LptE, the LPS assembly lipoprotein, is the target here, in a version from unclassified Salinisphaera; the sequence may cover only one domain of it. In Gram-negative bacteria, LptE partners with LptD to place lipopolysaccharide in the outer leaflet of the outer membrane.

Target sequence: MPIPMRAGVLLLTLWLSACGFHMAGSVAGSGLDGLQVEYEQRYRVLPPPLIDVLRERTGGGDGQASARLVIRGIDDTRRVLSVSPQDGRANAFELISEASFDLIRDGETLLRDQQVSTQRDVGFDDSRRLAADAESRDLRAAMHAELADLILLRVETALAP

The site combines two kinds of surface. Strands and nearby loops offer a nonpolar patch that includes Val80, Val83, Ala90, Phe93 and Phe124. Around it lie many arginines, among them Arg44, Arg78, Arg89, Arg137 and Arg140, with Asp76 and Asp133 as acidic exceptions. Part of the site, including Leu130 and Asp133, is helical.

The binder is a three-helix miniprotein. Helix 1 and the loop after it, helix 2, and the far end of helix 3 all touch the target.

Starting design: DLIDYVMKEFQWYPSPELLVGASDEEKDKYFDKGWEELKEHYKEFFKENGVSEEELEKIKKELKKRNKKLVEKYAEEFKKLREQAQQ

Computed backbone of the complex, before any changes:
């Protein structure tokens, strides 16, 4: 029995579980009250929208739960998908938002090095470049809300009795 | 460094990849508009850190310089994409 086949089955199982949750319904936030959300920033101005959403849904970390959700990184990137052959200006790009996290309860790591991601494509014409840039900022907030849904689903599953 | 801190947080606007191929006049207009939005967005941060209007002008000048360098970096990537689209 080859080792790659067993590793592949494990990866597929994890993917199916994520899809199953996404199809099964909404994120249940009431079971997560008091979960402490930790995010370490080197530079502090405003927390990313993901952190705000997570803290709102978990009650801000003052609860009786002994569990900690540690957000290790948040990465918002943009990749240019195409440029016009006529003027070399960008006319489409891809927005990617990713977050990594651990879940710790009573000093035990229940989830380690978990990563969630989401993606949007944005197309625009020459006359709307500034509007597209502003629209991308609004899309980032929605993407962070989706990341929060994905994270809290995994956390809720890991904390279930 | 404060300027590095602001540069990281200002990555939202104006996006240098949108300026590749733009005229000098368009680049100046985009940058000036983005600068006013940055000032408003970080108004409380600048106030709390005692940043004077003179210091804001120095920051604006440095941000413009760094944005230009980023535009040049993206220009090489765009050359590759244009060549692929033409073949």

Every structure and binding outcome below is the output of a structure prediction model; none is a measurement. Each variant is compared with the running best, which at first is the starting design.

## Variant 1: R82F

The R82F substitution, on helix 3 of the binder, is predicted to be neutral with respect to affinity for the target. The running best keeps Arg82. That arginine packs against the target's Val83 and Gly88, and its side chain hydrogen-bonds to the backbone of the target's Pro85. Phe82 loses the hydrogen bond but packs on Pro85 as well as Val83 and Gly88. The added nonpolar contact probably offsets the lost polar one.

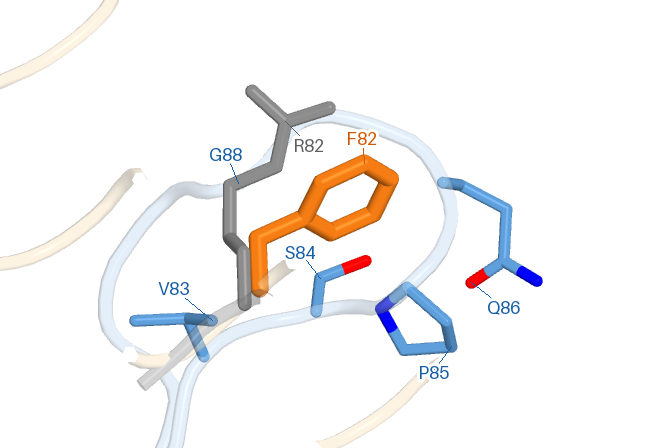
R82F on the binder, with the old side chain in gray, the new one in orange, and target residues including Val83, Pro85 and Gly88 in blue. Here and below, any dashes link polar atoms that lie close in one sampled model; only those that persist from model to model count as bonds in the text.

## Variant 2: Q86S

In the model, Q86S appears to be neutral for binding, and the edit is not carried forward. Gln86 sits near the end of helix 3, where it only grazes the target's Pro85. The shorter Ser86 has no clearly placed side chain. With so little contact to begin with, there is probably little to lose.

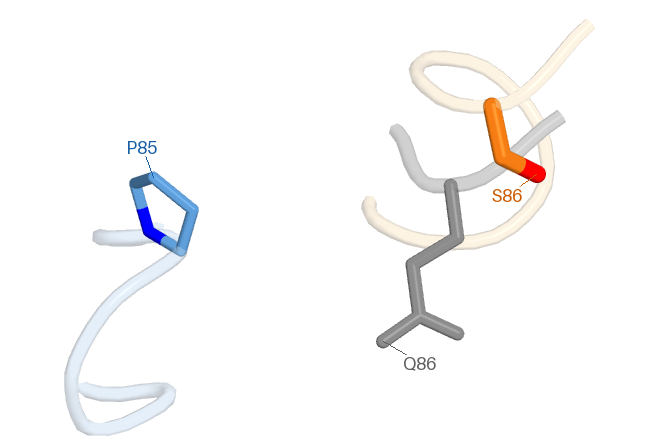
Q86S on the binder, beside the target's Pro85.

## Variant 3: Y5Q and V20T

When Y5Q and V20T are modeled together, the complex with the target is predicted to be destabilized, so neither edit is kept. Tyr5, on helix 1, packs on the target's Tyr43 and Val45. Val20, in the loop between helices 1 and 2, makes slight contact with Gly88 and Arg89. Neither replacement settles into a reliable position. Glutamine is polar and lacks an aromatic ring, so it is likely a poorer partner for Tyr43 and Val45, but the pair does not show which edit matters.

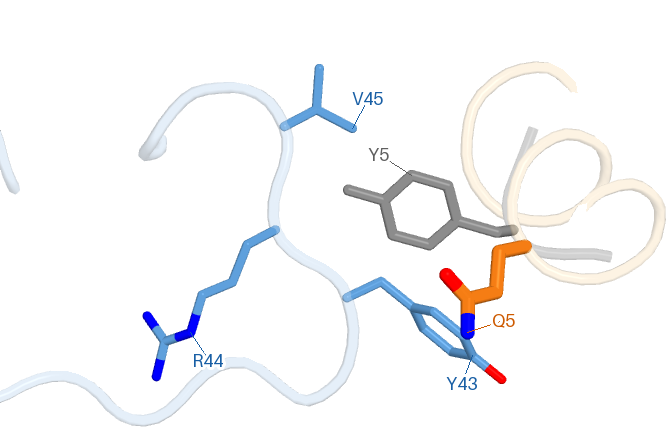
Y5Q, laid onto the earlier design's pose, near the target's Tyr43, Arg44 and Val45.

## Variant 4: S15Y and A85L

Variant S15Y with A85L: predicted target affinity versus the running best is similar. The running best stays unchanged. Ser15, in the loop after helix 1, hydrogen-bonds to the target's Arg78 and Asp133, while Ala85 on helix 3 just reaches Pro85. Neither larger side chain can be placed with confidence. The contacts do not explain why disturbing the serine's hydrogen bonds carries no visible cost.

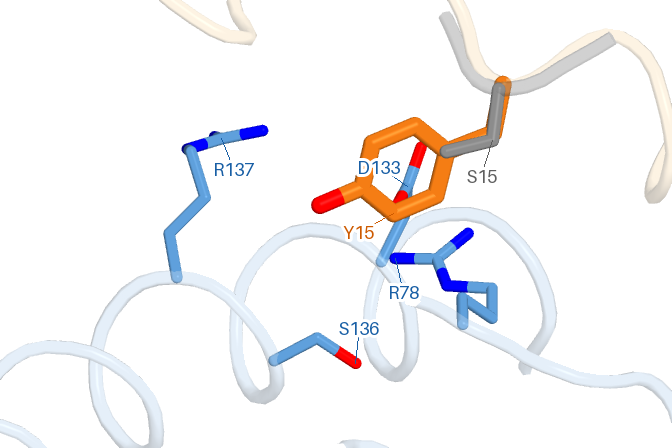
S15Y, laid onto the earlier design's pose, near the target's Arg78, Asp133, Ser136 and Arg137.

## Variant 5: E17S and F78M

The E17S and F78M substitutions together are predicted to reduce affinity for the target, and both are dropped. Glu17, in the loop, packs on the target's Arg78 and Val80 and forms a salt bridge with Arg78. Phe78, on helix 3, packs on Val80, Val83 and Ala90. Neither new side chain has a dependable position. Serine cannot replace glutamate's charge and methionine has no aromatic ring, so either loss could contribute; the variant does not separate them.

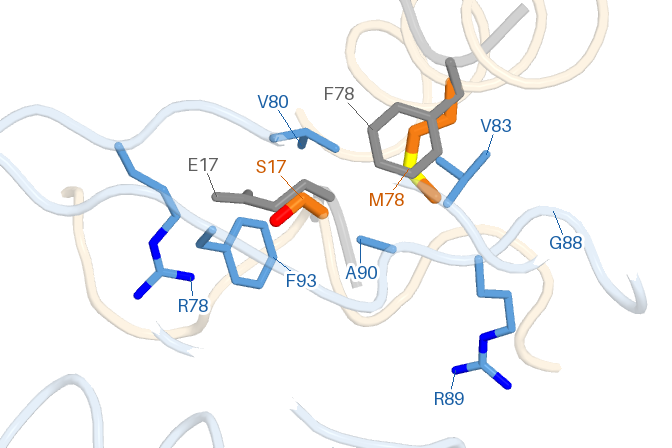
E17S and F78M on the binder, near the target's Arg78, Val80, Val83 and Ala90.

## Variant 6: K33L, F78Y and A85L

In the model, K33L, F78Y and A85L together appear to compromise binding, and the running best stays as it is. Lys33, on helix 2, has no steady contact with the target. Phe78 again gives up a well-defined place against Val80, Val83 and Ala90, and none of the three new side chains is confidently placed. A85L also appears in the neutral variant 4, which makes it a less likely culprit. Tyrosine's added hydroxyl may suit this nonpolar patch poorly, but K33L remains a possible cause.

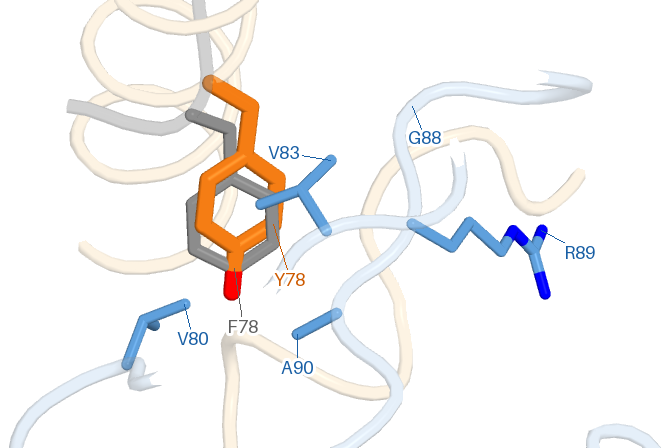
F78Y on the binder, near the target's Val80, Val83, Gly88, Arg89 and Ala90.

## Variant 7: P14A

When P14A is modeled, the complex with the target is predicted to be strongly stabilized, by a large margin. The edit is kept and this variant becomes the running best. Pro14, in the loop after helix 1, has no steady target contact, and Ala14 only skims the target's Asp133. The larger changes are elsewhere: binder Leu2 now packs on Arg44, and Glu9 packs on Leu46 and pairs with Arg140. Tyr5 loses Tyr43, Leu18 loses Asp133, and Leu81 loses Val80. Proline restricts the backbone, so its removal may let helix 1 settle differently.

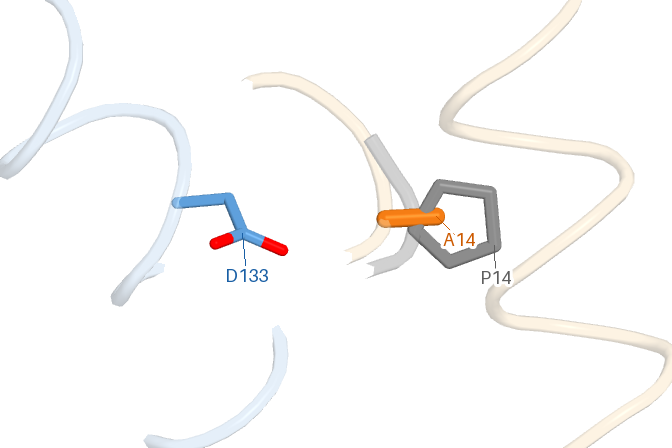
P14A on the binder, near the target's Asp133.

## Variant 8: F10L, Y42R and R82F

Variant F10L with Y42R and R82F: predicted target affinity versus the running best is higher. All three edits are carried forward. Residue 10, on helix 1, has no steady target contact before or after. On helix 2, Tyr42 packs on the target's Leu46 and Pro47; Arg42 keeps Leu46 but comes close to the like-charged Arg140. On helix 3, Phe82 packs on Val83, Pro85, Asp87 and Gly88. Its nonpolar contact may help, but R82F is neutral alone in the starting design, so the gain cannot be assigned to any one edit.

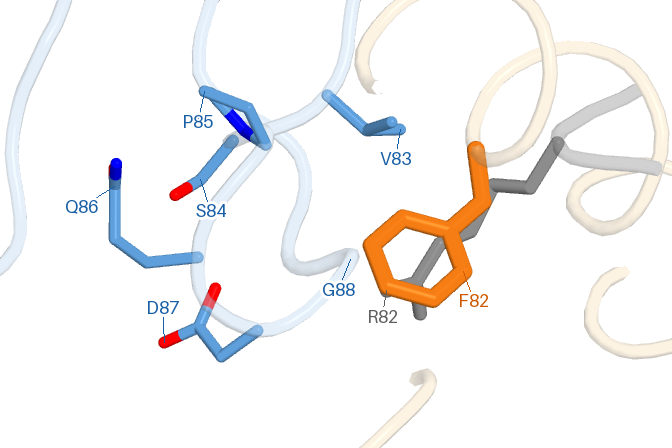
R82F on the binder, near the target's Val83, Pro85, Asp87 and Gly88.

## Variant 9: Q11E

The Q11E substitution, on helix 1, is predicted to reduce affinity for the target by a large margin, so Gln11 stays. In the running best, the backbone of Gln11 hydrogen-bonds to the target's Arg78. Glu11 has no steady contact, and neighboring Trp12 loses both its packing and its backbone hydrogen bond to Arg137. New salt bridges, from Lys8 to Asp75 and from Glu9 to Arg44, do not make up for this. A negative charge near Arg78 might be expected to help, and the contacts do not explain why it fails to.

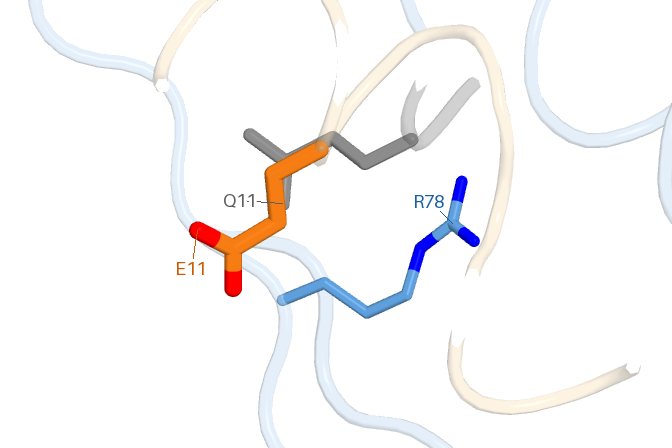
Q11E on the binder, near the target's Arg78.

## Variant 10: D1Y and A14K

In the model, D1Y and A14K together appear to compromise binding severely, and neither is kept. Asp1, at the start of the chain, lightly touches the target's Arg42. Ala14 now makes a backbone hydrogen bond to Asp133. Neither replacement has a reliable position. Lysine's positive charge could in principle suit Asp133, so the contacts leave the size of the drop unexplained, and the two edits are not separated.

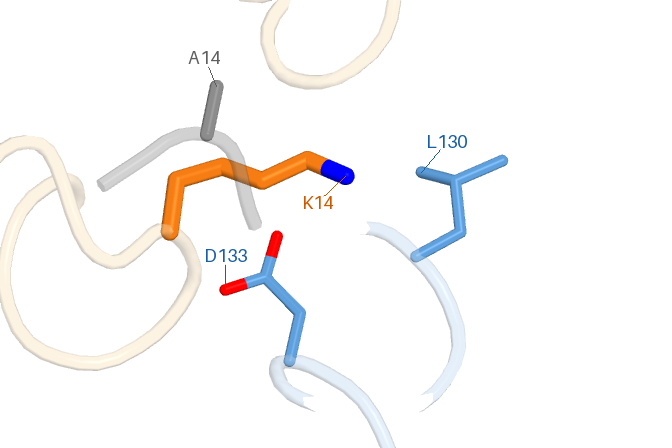
A14K on the binder, near the target's Leu130 and Asp133.

## Variant 11: Y5R and V20K

When Y5R and V20K are modeled together, the complex with the target is predicted to be strongly destabilized. The running best retains Tyr5, which now packs on the target's Leu46, and Val20, whose backbone hydrogen-bonds to Arg89. Neither new side chain is clearly placed. Both edits add positive charge to a site already rich in arginine, which probably hurts, though their separate effects are unknown.

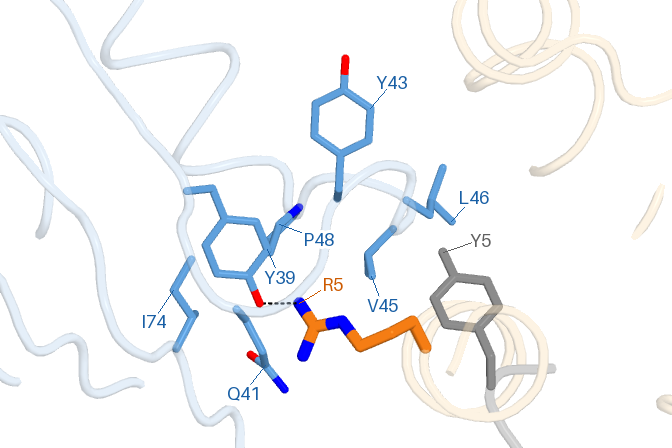
Y5R on the binder, near the target's Tyr43, Val45, Leu46 and Pro48.

## Variant 12: E26I

Variant E26I: predicted target affinity versus the running best is much lower, so the glutamate stays. Glu26, on helix 2, forms a salt bridge with the target's Arg89. Ile26 makes no steady contact. Leu18 also loses its backbone hydrogen bond to Arg89, and on helix 3 Leu81 loses Val80 and Phe82 loses Val83. Isoleucine has no charge to pair with arginine, which is the likely source of the drop.

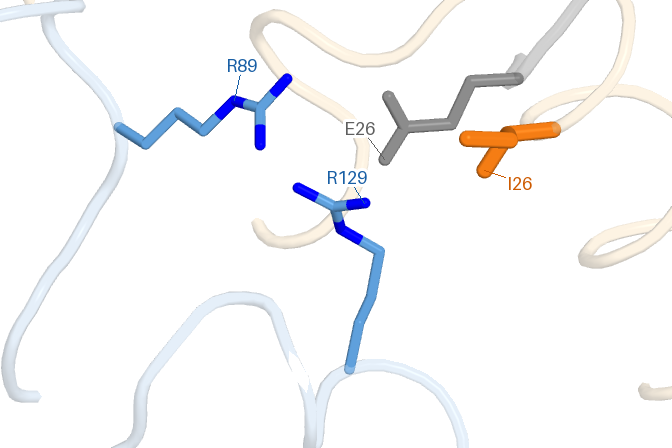
E26I on the binder, near the target's Arg89 and Arg129.

## Variant 13: W12F, Y30V and F78N

The W12F, Y30V and F78N substitutions together are predicted to reduce affinity for the target by a large margin, and none is adopted. Phe12, on helix 1, keeps most of tryptophan's contacts, losing Leu95. On helix 2, Tyr30 packs on the target's Leu130 and hydrogen-bonds to Asp133, whereas Val30 has no steady contact. On helix 3, Asn78 keeps Val83 and gains a side-chain hydrogen bond to the backbone of Gly88, but loses Val80 and Ala90. The lost nonpolar contact at 30 and 78 is the likelier cause, though the edits are not isolated.

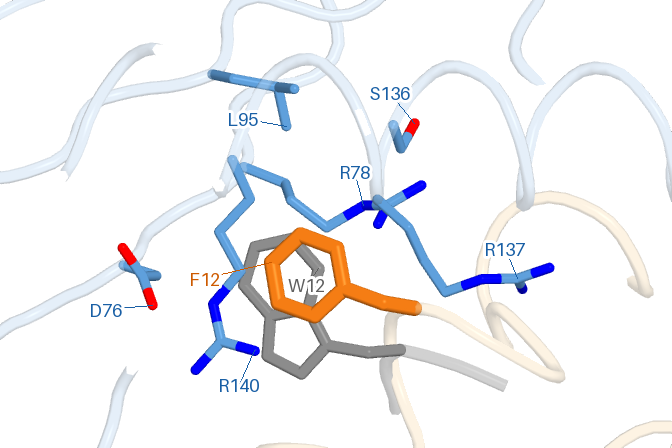
W12F on the binder, near the target's Asp76, Leu95, Ser136, Arg137 and Arg140.

## Variant 14: W12Q

In the model, W12Q appears to be neutral for binding, and Trp12 remains in the running best. Trp12 packs on the target's Asp76, Leu95, Ser136, Arg137 and Arg140. Gln12 keeps only Arg137, but its backbone hydrogen bond to that residue survives. Glu9 loses its salt bridge with Arg140, while Arg42 no longer sits close to that like charge. The retained backbone bond may help explain why so much lost packing costs so little.

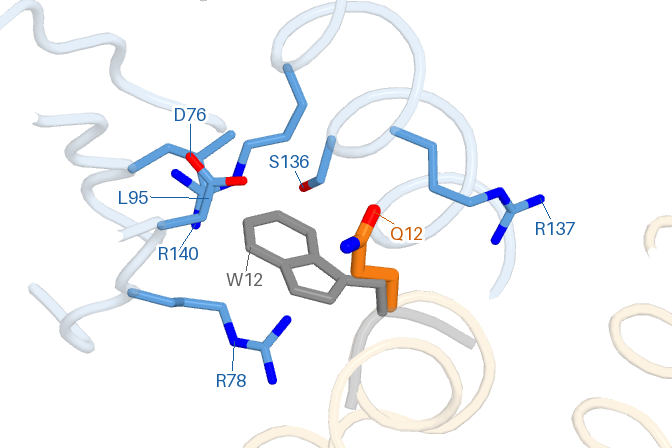
W12Q on the binder, near the target's Asp76, Leu95, Ser136, Arg137 and Arg140.

## Variant 15: Y13F, L18F and F82N

When Y13F, L18F and F82N are modeled together, the complex with the target is predicted to be destabilized, and all three are set aside. Phe13 still packs on the target's Arg137. Phe18, in the loop, keeps leucine's contacts, including Phe93 and Phe124, and adds Asp133. Asn82 retains only Val83, losing Pro85, Asp87 and Gly88. The polar asparagine is the likeliest weak point on this nonpolar stretch, but it is not tested alone.

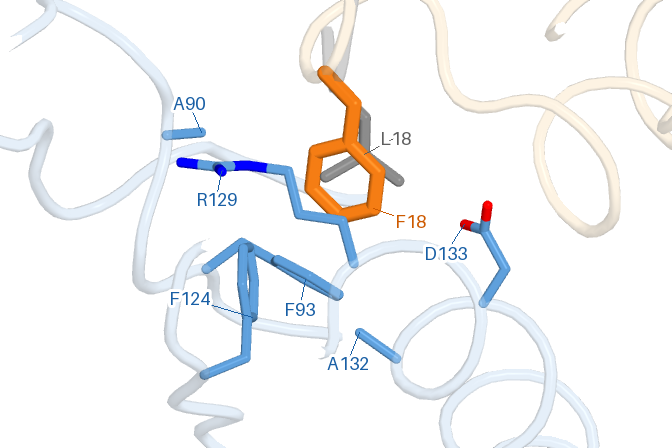
L18F on the binder, near the target's Phe93, Phe124, Arg129, Ala132 and Asp133.

## Variant 16: Y30F and L63I

Variant Y30F with L63I: predicted target affinity versus the running best is higher. Both edits are kept, and this variant becomes the running best. Phe30 still packs on the target's Leu130 but gives up tyrosine's hydrogen bond to Asp133. Residue 63, on helix 3, has no steady target contact before or after. Phenylalanine's less polar ring may suit Leu130 better, but L63I could also contribute.

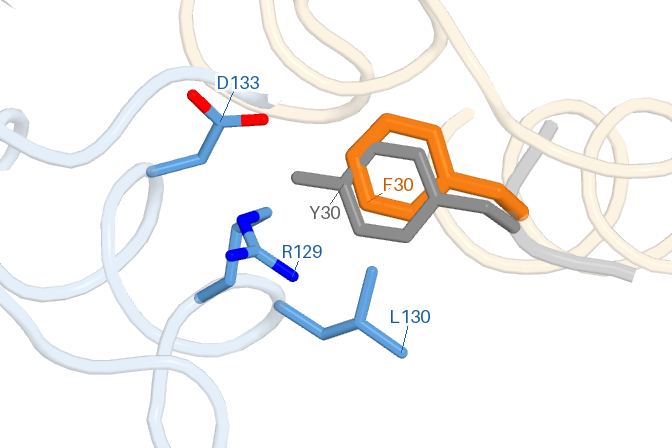
Y30F on the binder, near the target's Arg129, Leu130 and Asp133.

## The resulting design

The overall best is the design from variant 16, which carries P14A, F10L, Y42R, R82F, Y30F and L63I. It is predicted to bind far better than the starting design.

Final design: DLIDYVMKELQWYASPELLVGASDEEKDKFFDKGWEELKEHRKEFFKENGVSEEELEKIKKEIKKRNKKLVEKYAEEFKKLFEQAQQ

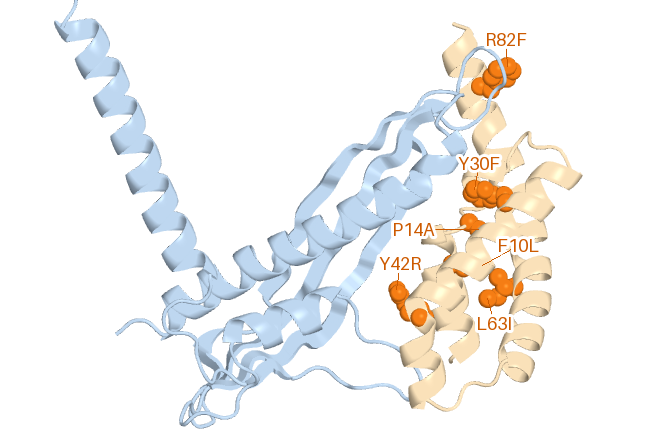
The whole final complex, with the target in pale blue, the binder in pale orange, and the side chains that differ from the start as orange spheres.

## What this target wants from a binder

The predictions favor nonpolar side chains against the strand patch and acidic ones beside the arginines. On helix 3, Phe78 covers Val80, Val83 and Ala90; methionine, tyrosine and asparagine there all coincide with losses, though always alongside other edits. Position 82 accepts phenylalanine, while asparagine appears in a losing combination.

Glu26 is the clearest charged position: replacing it alone with isoleucine removes the pairing with Arg89 and brings a large predicted drop. On helix 1, Tyr5 suits Val45 and Leu46, and polar or positively charged replacements accompany losses, always together with changes at Val20. At position 30, an aromatic ring against Leu130 looks preferable to valine, again with the edits combined.

Backbone contacts matter too. Gln11 is best left alone, since glutamate there is strongly unfavorable by itself. Trp12 is more forgiving, because glutamine is tolerated while the backbone bond to Arg137 remains. At position 14, alanine is strongly preferred to proline, and lysine appears only in a losing pair.

The things to avoid are uncharged substitutes for Glu26, polar groups against the strand patch, and extra positive charge near the arginines without a clear partner. Arg42 shows that this last caution is not absolute, since it arrives in an improved combination despite its closeness to Arg140.